# Fitting a nanobody to a Reinekea cytochrome

An arginine stands out from a helix of the target, a c-type cytochrome from Reinekea sp., offering a binder both a positive charge and a long flank to lean against. A tryptophan sits beside it, with a tyrosine-bearing loop and a C-terminal helix nearby.

Target sequence: MKFLKFCSVLLTLSWLSLANGAMADNNGEVLYNQYCSVCHGVIGQGDDRWPGLNDTGDMTAPPHNEKGHTWRHSSDDLVKMTLMGYRDPYNATEILTMPAYEGLLTEHQVLSIIEHIKSWWTPDQIENQRKLNQ

Starting nanobody: QVQLQESGGGLVQAGGSLRLSCAVSGSVLRFNDMDWYRQAPGKQRELVASLNSKTGTLYADSVKGRFTITRDNAKNTVYLQMNSLKPEDTAVYYCHAFNSRIFGAEEDEEYWGQGTQVTVSS

Folding the sequences together gives this model.
């Protein structure tokens, strides 16, 4: 009788651990805030000078939300652009203005980031990207 | 290198119409995306209309049914027909072109025009 009550308390503590573990594996919001938000903003608003240049003459980070043009790319193209990086076309140097994330993020992690970004798009913008993914 | 020149802005009464033009140096066909944005004083620039070579046209909800984006390939010109204009449409209107190296361009290409003022009086 006393042993069974002690075992029941231990069983109730184990379910909390499983719930926490399941939430952490591919959180696109967490990955976005870790790798992207410093330049593109916490809500995807980009640099408030966009589409202007920064003080060194480099292109400012565009919005990822509905005001930008991220939704005009297929998911496969966004993965490639994120892994390969991006050079500002107004910049005469060959230096990337958006870093390459190959080796830091997997394709699956980038897809999770894109799902978080898509939460900011309008229904028409989501439909536009769906057509590009065909 | 590529230049976008907007024209056709001006002052118009509410309920009136304007047609904006964007002349593209070289071929308009090299770009997958041709767009019109607008920026009102104190507001962030916003998409008004988009023409994508694969997916067709897209409009901001505030202009649907009133504005039409078109392209004349022979003239290398993009148009924005604006009907039933409202004071809320008052802004600088910008032409925008985009093409990514992933869409077959050698490098990423993005260009903005200098803008044309549209003022709608009540």
């Amino acid at each position: 009788m006393k042993f069974l009550k002690f075992c029941s308390v231990l069983l109730t503590l184990s379910w909390l651990s499983l719930a926490n573990g399941a939430m952490a594996d591919n959180n696109g919001e967490v990955l976005y805030n870790q790798y992207c938000s410093v330049c593109h903003g916490v809500i995807g608003q980009g640099d408030d000078r966009w589409p202007g240049l920064n003080d060194t003459g480099d292109m400012t980070a565009p919005p990822h939300n509905e005001k930008g043009h991220t939704w005009r790319h297929s998911s496969d193209d966004l993965v490639k652009m994120t892994l390969m990086g991006y050079r500002d076309p107004y910049n005469a140097t060959e230096i990337l203005t958006m870093p390459a994330y190959e080796g830091l993020l997997t394709e699956h992690q980038v897809l999770s980031i894109i799902e978080h970004i898509k939460s900011w798009w309008t229904p028409d913008q989501i439909e536009n990207q769906r057509k590009l993914n065909q | 290198q590529v230049q976008l020149q907007e024209s056709g802005g001006g002052l118009v009464q509410a309920g009136g119409s304007l047609r904006l033009s964007c002349a593209v140096s070289g071929s308009v066909l090299r770009f997958n995306d041709m767009d019109w944005y607008r920026q009102a004083p104190g507001k962030q620039r916003e998409l008004v209309a988009s023409l994508n070579s694969k997916t067709g046209t897209l409009y901001a909800d505030s202009v649907k049914g009133r504005f039409t984006i078109t392209r004349d390939n022979a003239k290398n010109t993009v148009y924005l027909q604006m009907n039933s204009l409202k004071p809320e449409d008052t802004a600088v209107y910008y032409c925008h072109a985009f093409n990514s190296r992933i869409f077959g361009a050698e490098e990423d290409e993005e260009y903005w025009g200098q803008g044309t003022q549209v003022t709608v009086s009540s």

All structures here are computed, and every effect on binding is a judgement from the modelled interface rather than a measurement. Numbering runs sequentially along each chain, not by an antibody scheme. Swapped residues always belong to the binder, and the residues they touch to the target. Each mutant is built on the best design so far and compared with it.

## The helical face

The first mutant carries Leu58→Tyr in CDR2, where leucine nestles against the target's Trp71, Asp124 and Gln125. It is predicted to underperform the starting design. No reliable binding arrangement emerges, perhaps because a rigid ring suits this space less well than a branched aliphatic chain.

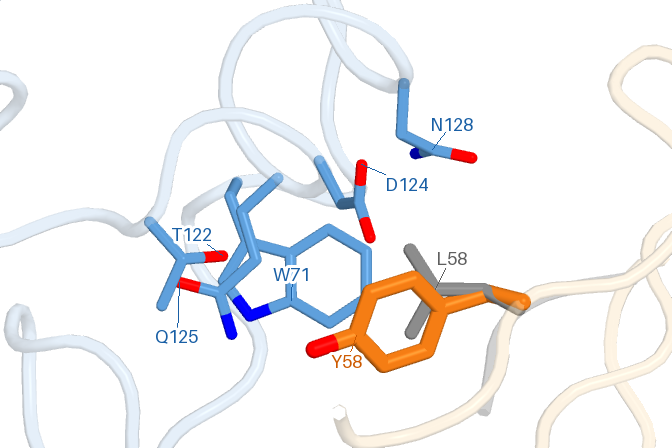
Leu58→Tyr near target Trp71, Asp124 and Gln125, with the old side chain gray, the new one orange and target residues blue. These views use one predicted model apiece and draw its polar contacts as dashes; the discussion ignores those that don't recur across predictions.

Leu58→Thr puts a small polar residue in place of the same leucine. The swap loosens predicted binding, and placement is again uncertain. Threonine may be too short to cover the surface that leucine does.

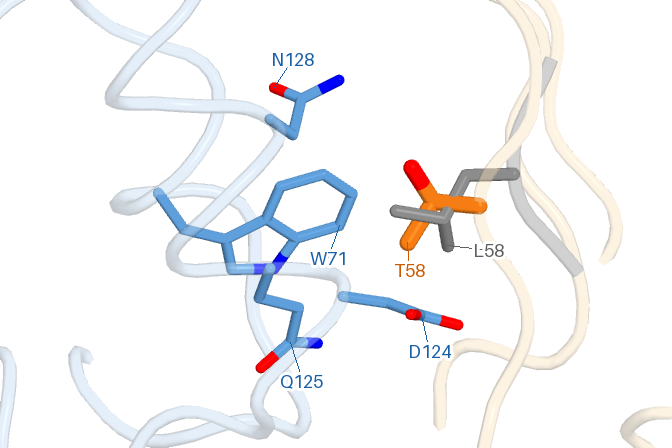
Leu58→Thr near target Trp71, Asp124, Gln125 and Asn128.

Asp35→Gly, in CDR1, removes a side chain that forms a salt bridge with the target's arginine, Arg72. The mutant is expected to be about equally potent and is not kept. Glycine only grazes Arg72, and the binder's Leu58 loses Gln125. In possible compensation, the binder's Lys54 hydrogen-bonds to the backbone of Gln134 and its Tyr111 settles against Tyr90.

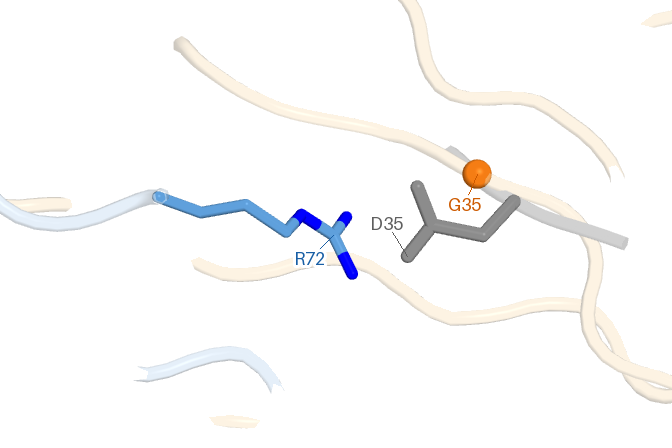
Asp35→Gly beside target Arg72.

Thr55→Asn alters a CDR2 residue that hydrogen-bonds to Asn128 and rests against Lys131 and Leu132 on the target's C-terminal helix. Predicted binding is looser, with no dependable docking. Asparagine can also form hydrogen bonds, but it lacks the compact, methyl-bearing shape that probably suits this helix.

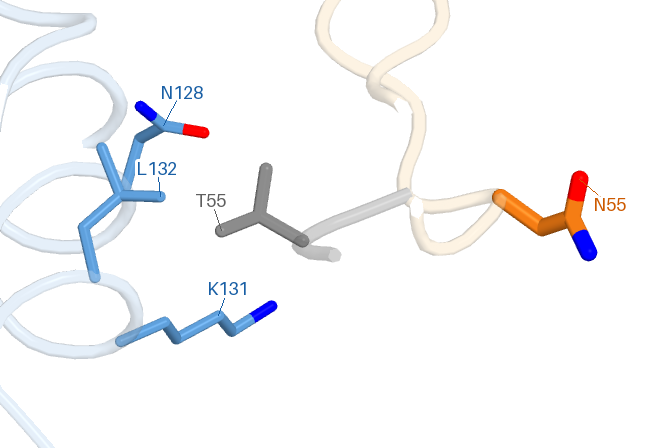
Thr55→Asn, laid onto the earlier design's pose, with target Asn128, Lys131 and Leu132.

## Around Arg72 and the loop from Tyr86 to Tyr90

Glu107→Pro changes a CDR3 residue that just brushes the target's Arg87. The mutant shows essentially no change in predicted affinity and is set aside. Proline lies against Tyr86 and Pro89, but the binder's Ile102 loses its packing with Met81, so gain and loss may cancel.

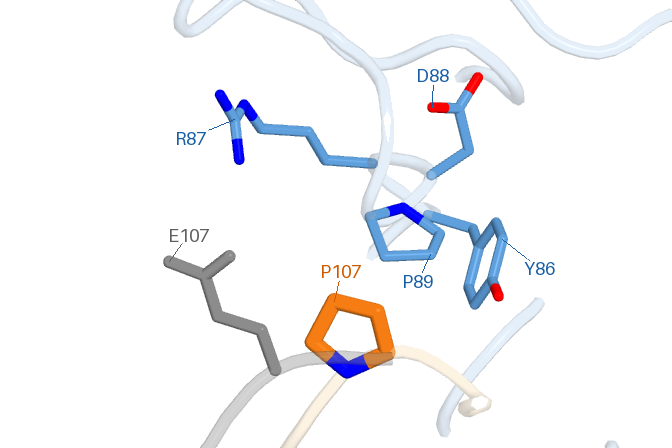
Glu107→Pro beside target Tyr86, Arg87, Asp88 and Pro89.

Asp33→Gln replaces a CDR1 residue that leans on Arg72. This binder is predicted to underperform the best design so far. The model cannot place it with confidence, leaving no contacts to explain the loss.

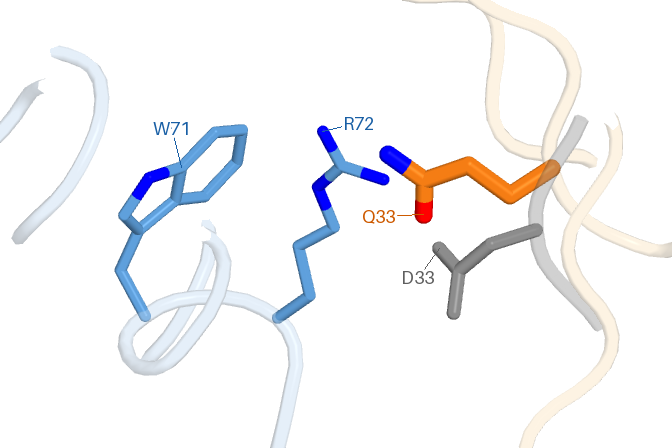
Asp33→Gln near target Trp71 and Arg72.

Tyr111→Ile exchanges a CDR3 ring that only skims the target's Tyr90. The swap roughly preserves predicted binding and is not adopted. Isoleucine is just as peripheral, which may explain the tolerance, although the binder's Asp108 picks up a hydrogen bond to His73.

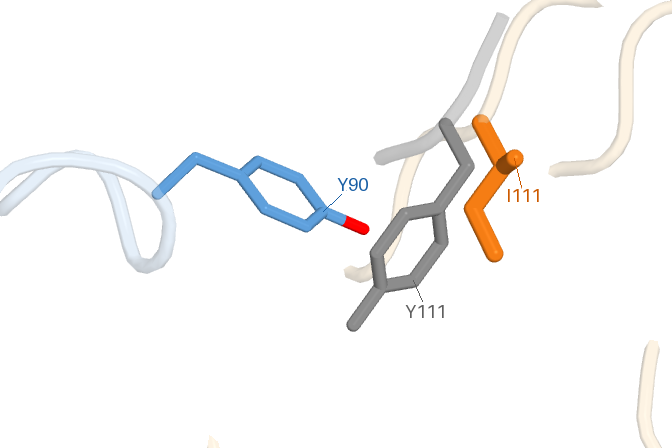
Tyr111→Ile near target Tyr90.

Ser50→Arg enlarges a CDR2 residue in light contact with Trp71 and Arg72. It is expected to make the binder far less potent. No convincing complex forms, plausibly because a long, positive side chain both crowds this spot and repels Arg72.

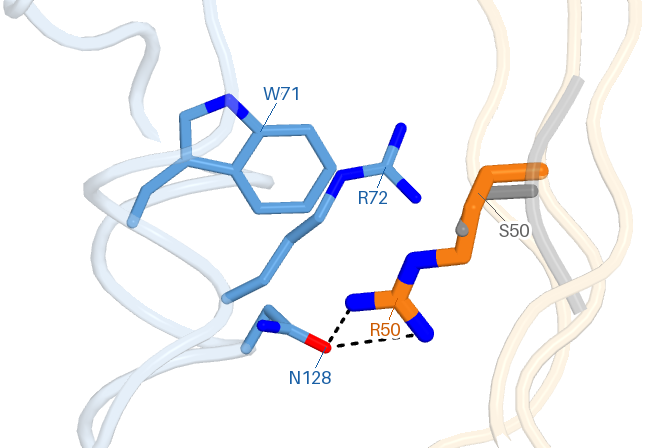
Ser50→Arg near target Trp71, Arg72 and Asn128.

## Along CDR3

Glu107→Gly returns to the glutamate at the fringe of Arg87. It produces tighter predicted binding and is carried forward. The binder's Gly107 and Ala105 both make backbone-to-backbone hydrogen bonds with Arg87, and its Asp108 bonds to His73. Glycine probably lets the two loops pair in a way that neither glutamate nor rigid proline allows.

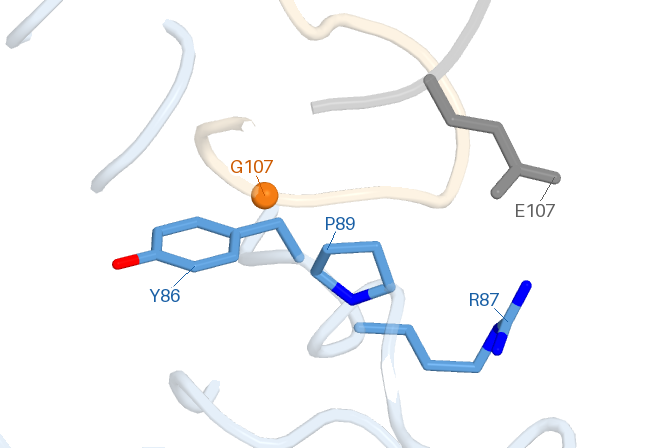
Glu107→Gly with target Tyr86, Arg87 and Pro89, the old binder laid onto the new pose.

Ile102→Leu rearranges the branching of a side chain now only lightly touching Met81. The mutant shows a predicted loss of affinity. Leucine finds no lasting partner, and the binder's Gly107 loses its backbone bond to Arg87, suggesting that isoleucine helps hold CDR3 in position.

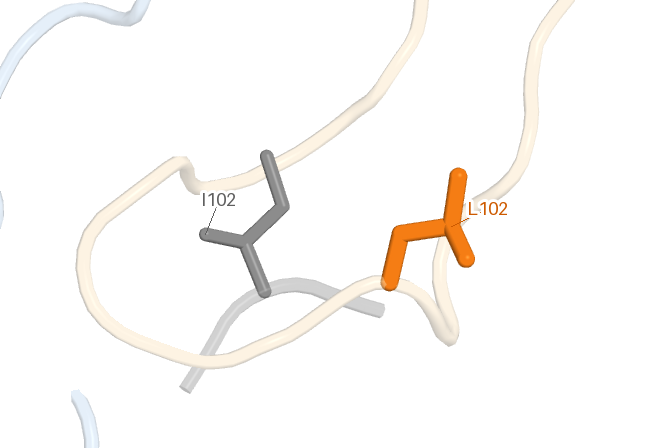
Ile102→Leu, with no target residue close enough to be drawn.

Glu110→Asp shortens a residue that hydrogen-bonds to His69 and, through its backbone, to Tyr90. The mutant is predicted to bind less well than the best design so far. Both bonds disappear, leaving a faint contact with Tyr90. Since the charge is unchanged, reach is the likely issue.

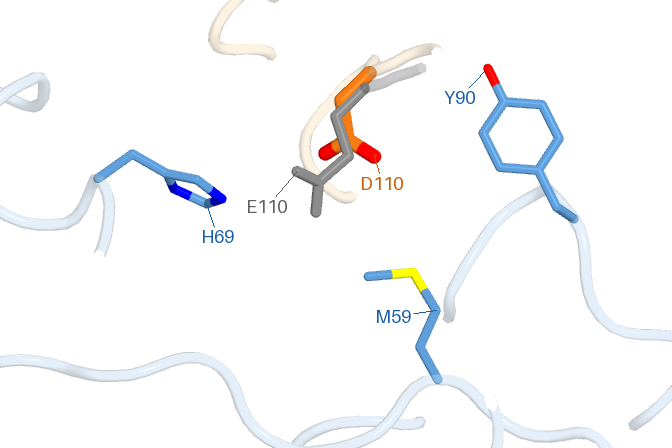
Glu110→Asp near target Met59, His69 and Tyr90.

Glu106→Leu replaces a salt bridge partner of Arg87 with a hydrophobic side chain. The swap tightens predicted binding and joins Gly107 in the best design so far. Leucine lies against Arg87. An exposed salt bridge competes with water and often yields little, so covering the arginine's hydrocarbon stem may be worth more.

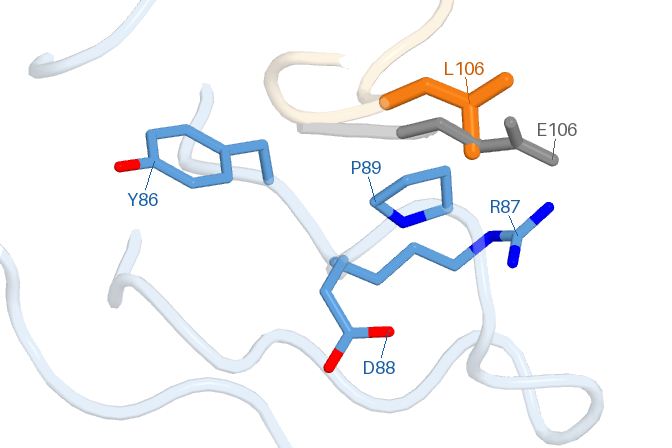
Glu106→Leu beside target Tyr86, Arg87, Asp88 and Pro89.

## The surface flanking Trp71 and Arg72

Leu58→Phe places a nonpolar ring where leucine meets Trp71, Asp124 and Gln125. The binder is expected to be less potent. Phenylalanine keeps all these partners, but the binder's Asp33 no longer leans on Arg72. Together with tyrosine and threonine, this suggests that leucine's particular size and shape matter, beyond hydrophobicity alone.

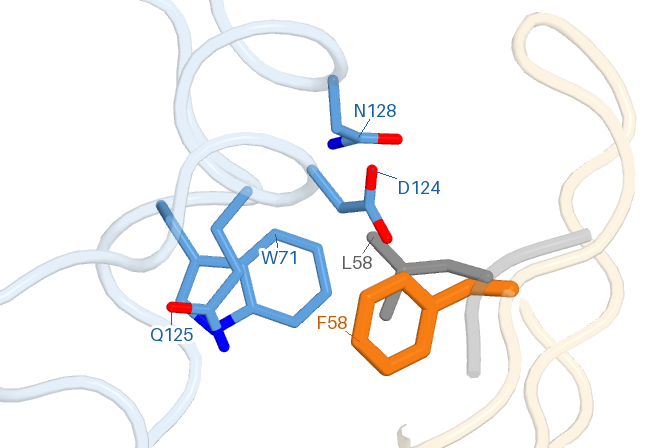
Leu58→Phe near target Trp71, Asp124, Gln125 and Asn128.

Tyr59→Glu in CDR2 and Tyr111→Phe in CDR3 arrive together, replacing tyrosines that graze Asp124 and Tyr90, respectively. They produce roughly equivalent predicted binding, and neither is kept. Glu59 stays marginal and Phe111 sits more snugly against Tyr90, while the binder's Ser50 loses a hydrogen bond to Arg72. The separate effects cannot be resolved.

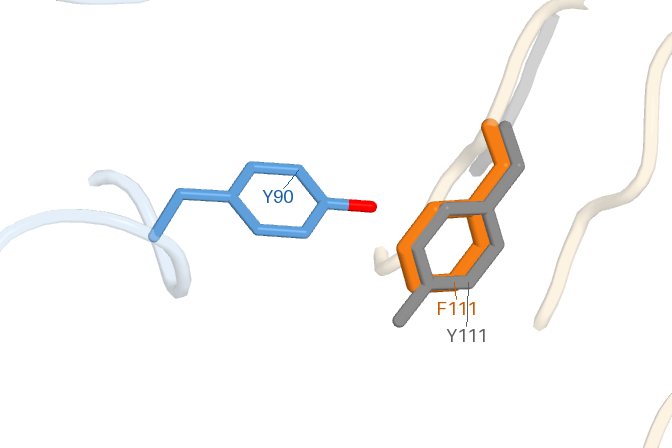
Tyr111→Phe, one swap of the pair, beside target Tyr90.

Asp33→Tyr replaces an aspartate that by now both leans on Arg72 and forms a salt bridge with it. The mutant shows a gain in predicted affinity and is carried forward. Tyrosine rests against Arg72 and hydrogen-bonds to its backbone and to Asn128. The binder's Tyr37 also bonds to Arg72, and its Lys54 to the backbone of Leu132, although framework contacts with the target's Gln45, Trp50 and Pro51 fall away. A ring with a hydroxyl at its tip can apparently link two parts of the target, which flexible glutamine may be unable to do.

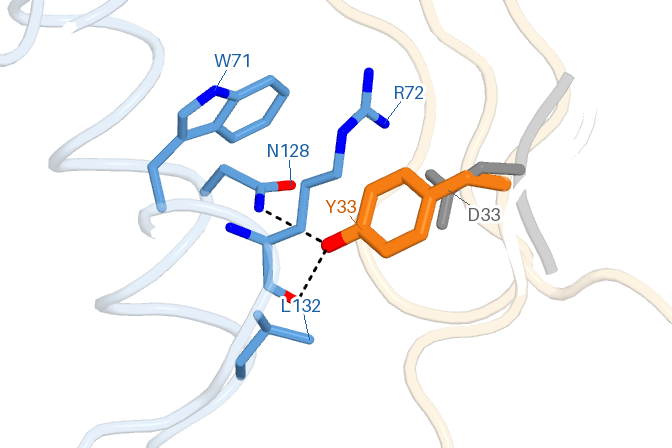
Asp33→Tyr among target Trp71, Arg72, Asn128 and Leu132.

## CDR3 and its base

Asn99→Leu and Ala105→Gly are made together. Asn99 has no consistent target partner, while Ala105 pairs its backbone with that of Arg87. The double mutant is predicted to outperform the best design so far, and both swaps are retained. Leu99 likewise makes no lasting contact, and Gly105 keeps the backbone bond. The binder's Phe98 gains packing with His73 and its Glu109 with Pro89, while its Ser100 loses a backbone bond to His73. The loop may settle more favorably, but neither swap can be credited alone.

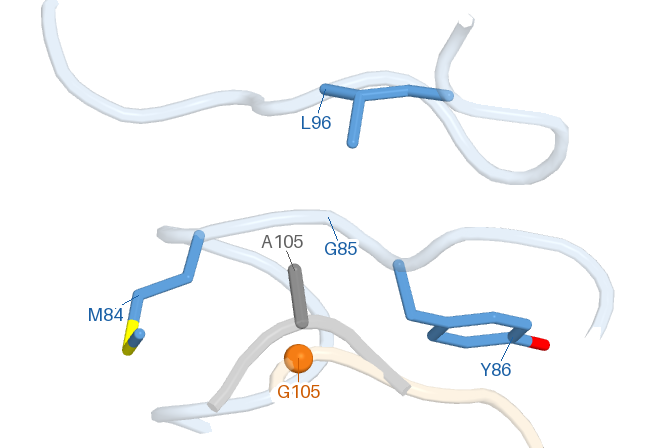
Ala105→Gly, one swap of the pair, near target Met84, Gly85, Tyr86 and Leu96.

His96→Asn changes a residue at the base of CDR3 that lightly touches His69 and Arg72. It greatly loosens predicted binding and is discarded. Asparagine hydrogen-bonds to Arg72, the binder's Glu110 gains a salt bridge there, and framework contacts with the target's Gln45 and Pro51 return. However, the binder's Tyr37 loses Arg72 and its Lys54 loses Leu132. The binder may have shifted, though these exchanges do not readily explain so large a drop.

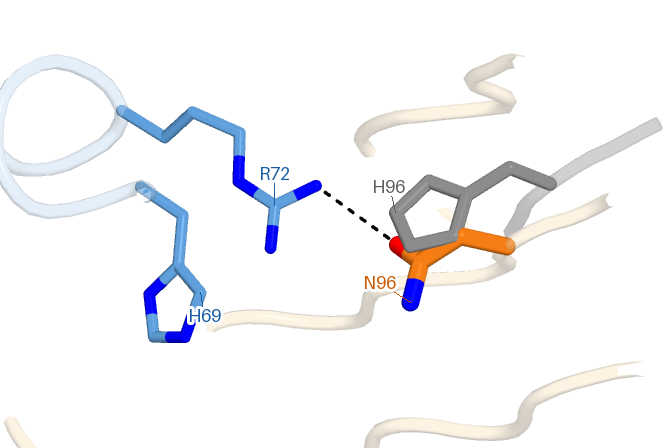
His96→Asn near target His69 and Arg72.

## What this target wants from a binder

The best design overall carries Asp33→Tyr, Asn99→Leu, Ala105→Gly, Glu106→Leu and Glu107→Gly. Its interface is modelled with confidence, and it is predicted to bind far better than the starting nanobody.

Final sequence: QVQLQESGGGLVQAGGSLRLSCAVSGSVLRFNYMDWYRQAPGKQRELVASLNSKTGTLYADSVKGRFTITRDNAKNTVYLQMNSLKPEDTAVYYCHAFLSRIFGGLGDEEYWGQGTQVTVSS

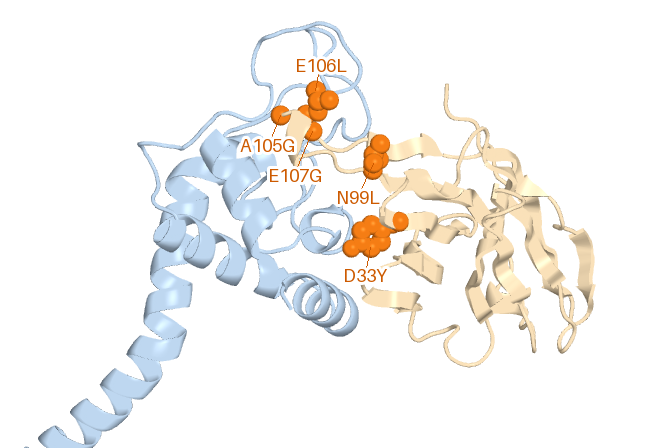
The final complex, with the target pale blue, the binder pale orange and side chains that differ from the start as orange spheres.

On the helical face, the predictions favor surrounding the target's Arg72 with the binder's Tyr33, Tyr37 and Phe98. The binder's Asp35 adds a salt bridge, though this appeared dispensable in the starting design. The target's Trp71 and C-terminal helix are best served by compact side chains, with leucine at binder position 58 and threonine at 55.

Along the target's loop, the predictions favor backbone pairing with Arg87, supplied by glycines at binder positions 105 and 107, with a hydrophobic leucine between them. They also favor isoleucine at 102, histidine at 96, and a glutamate at 110 long enough to reach the target's His69. Binder position 111 is more forgiving.

The predictions argue most strongly against arginine at binder position 50 and asparagine at 96. They also discourage aromatic rings or threonine at 58, glutamine at 33, and seemingly conservative swaps that alter reach or branching at 55, 102 and 110.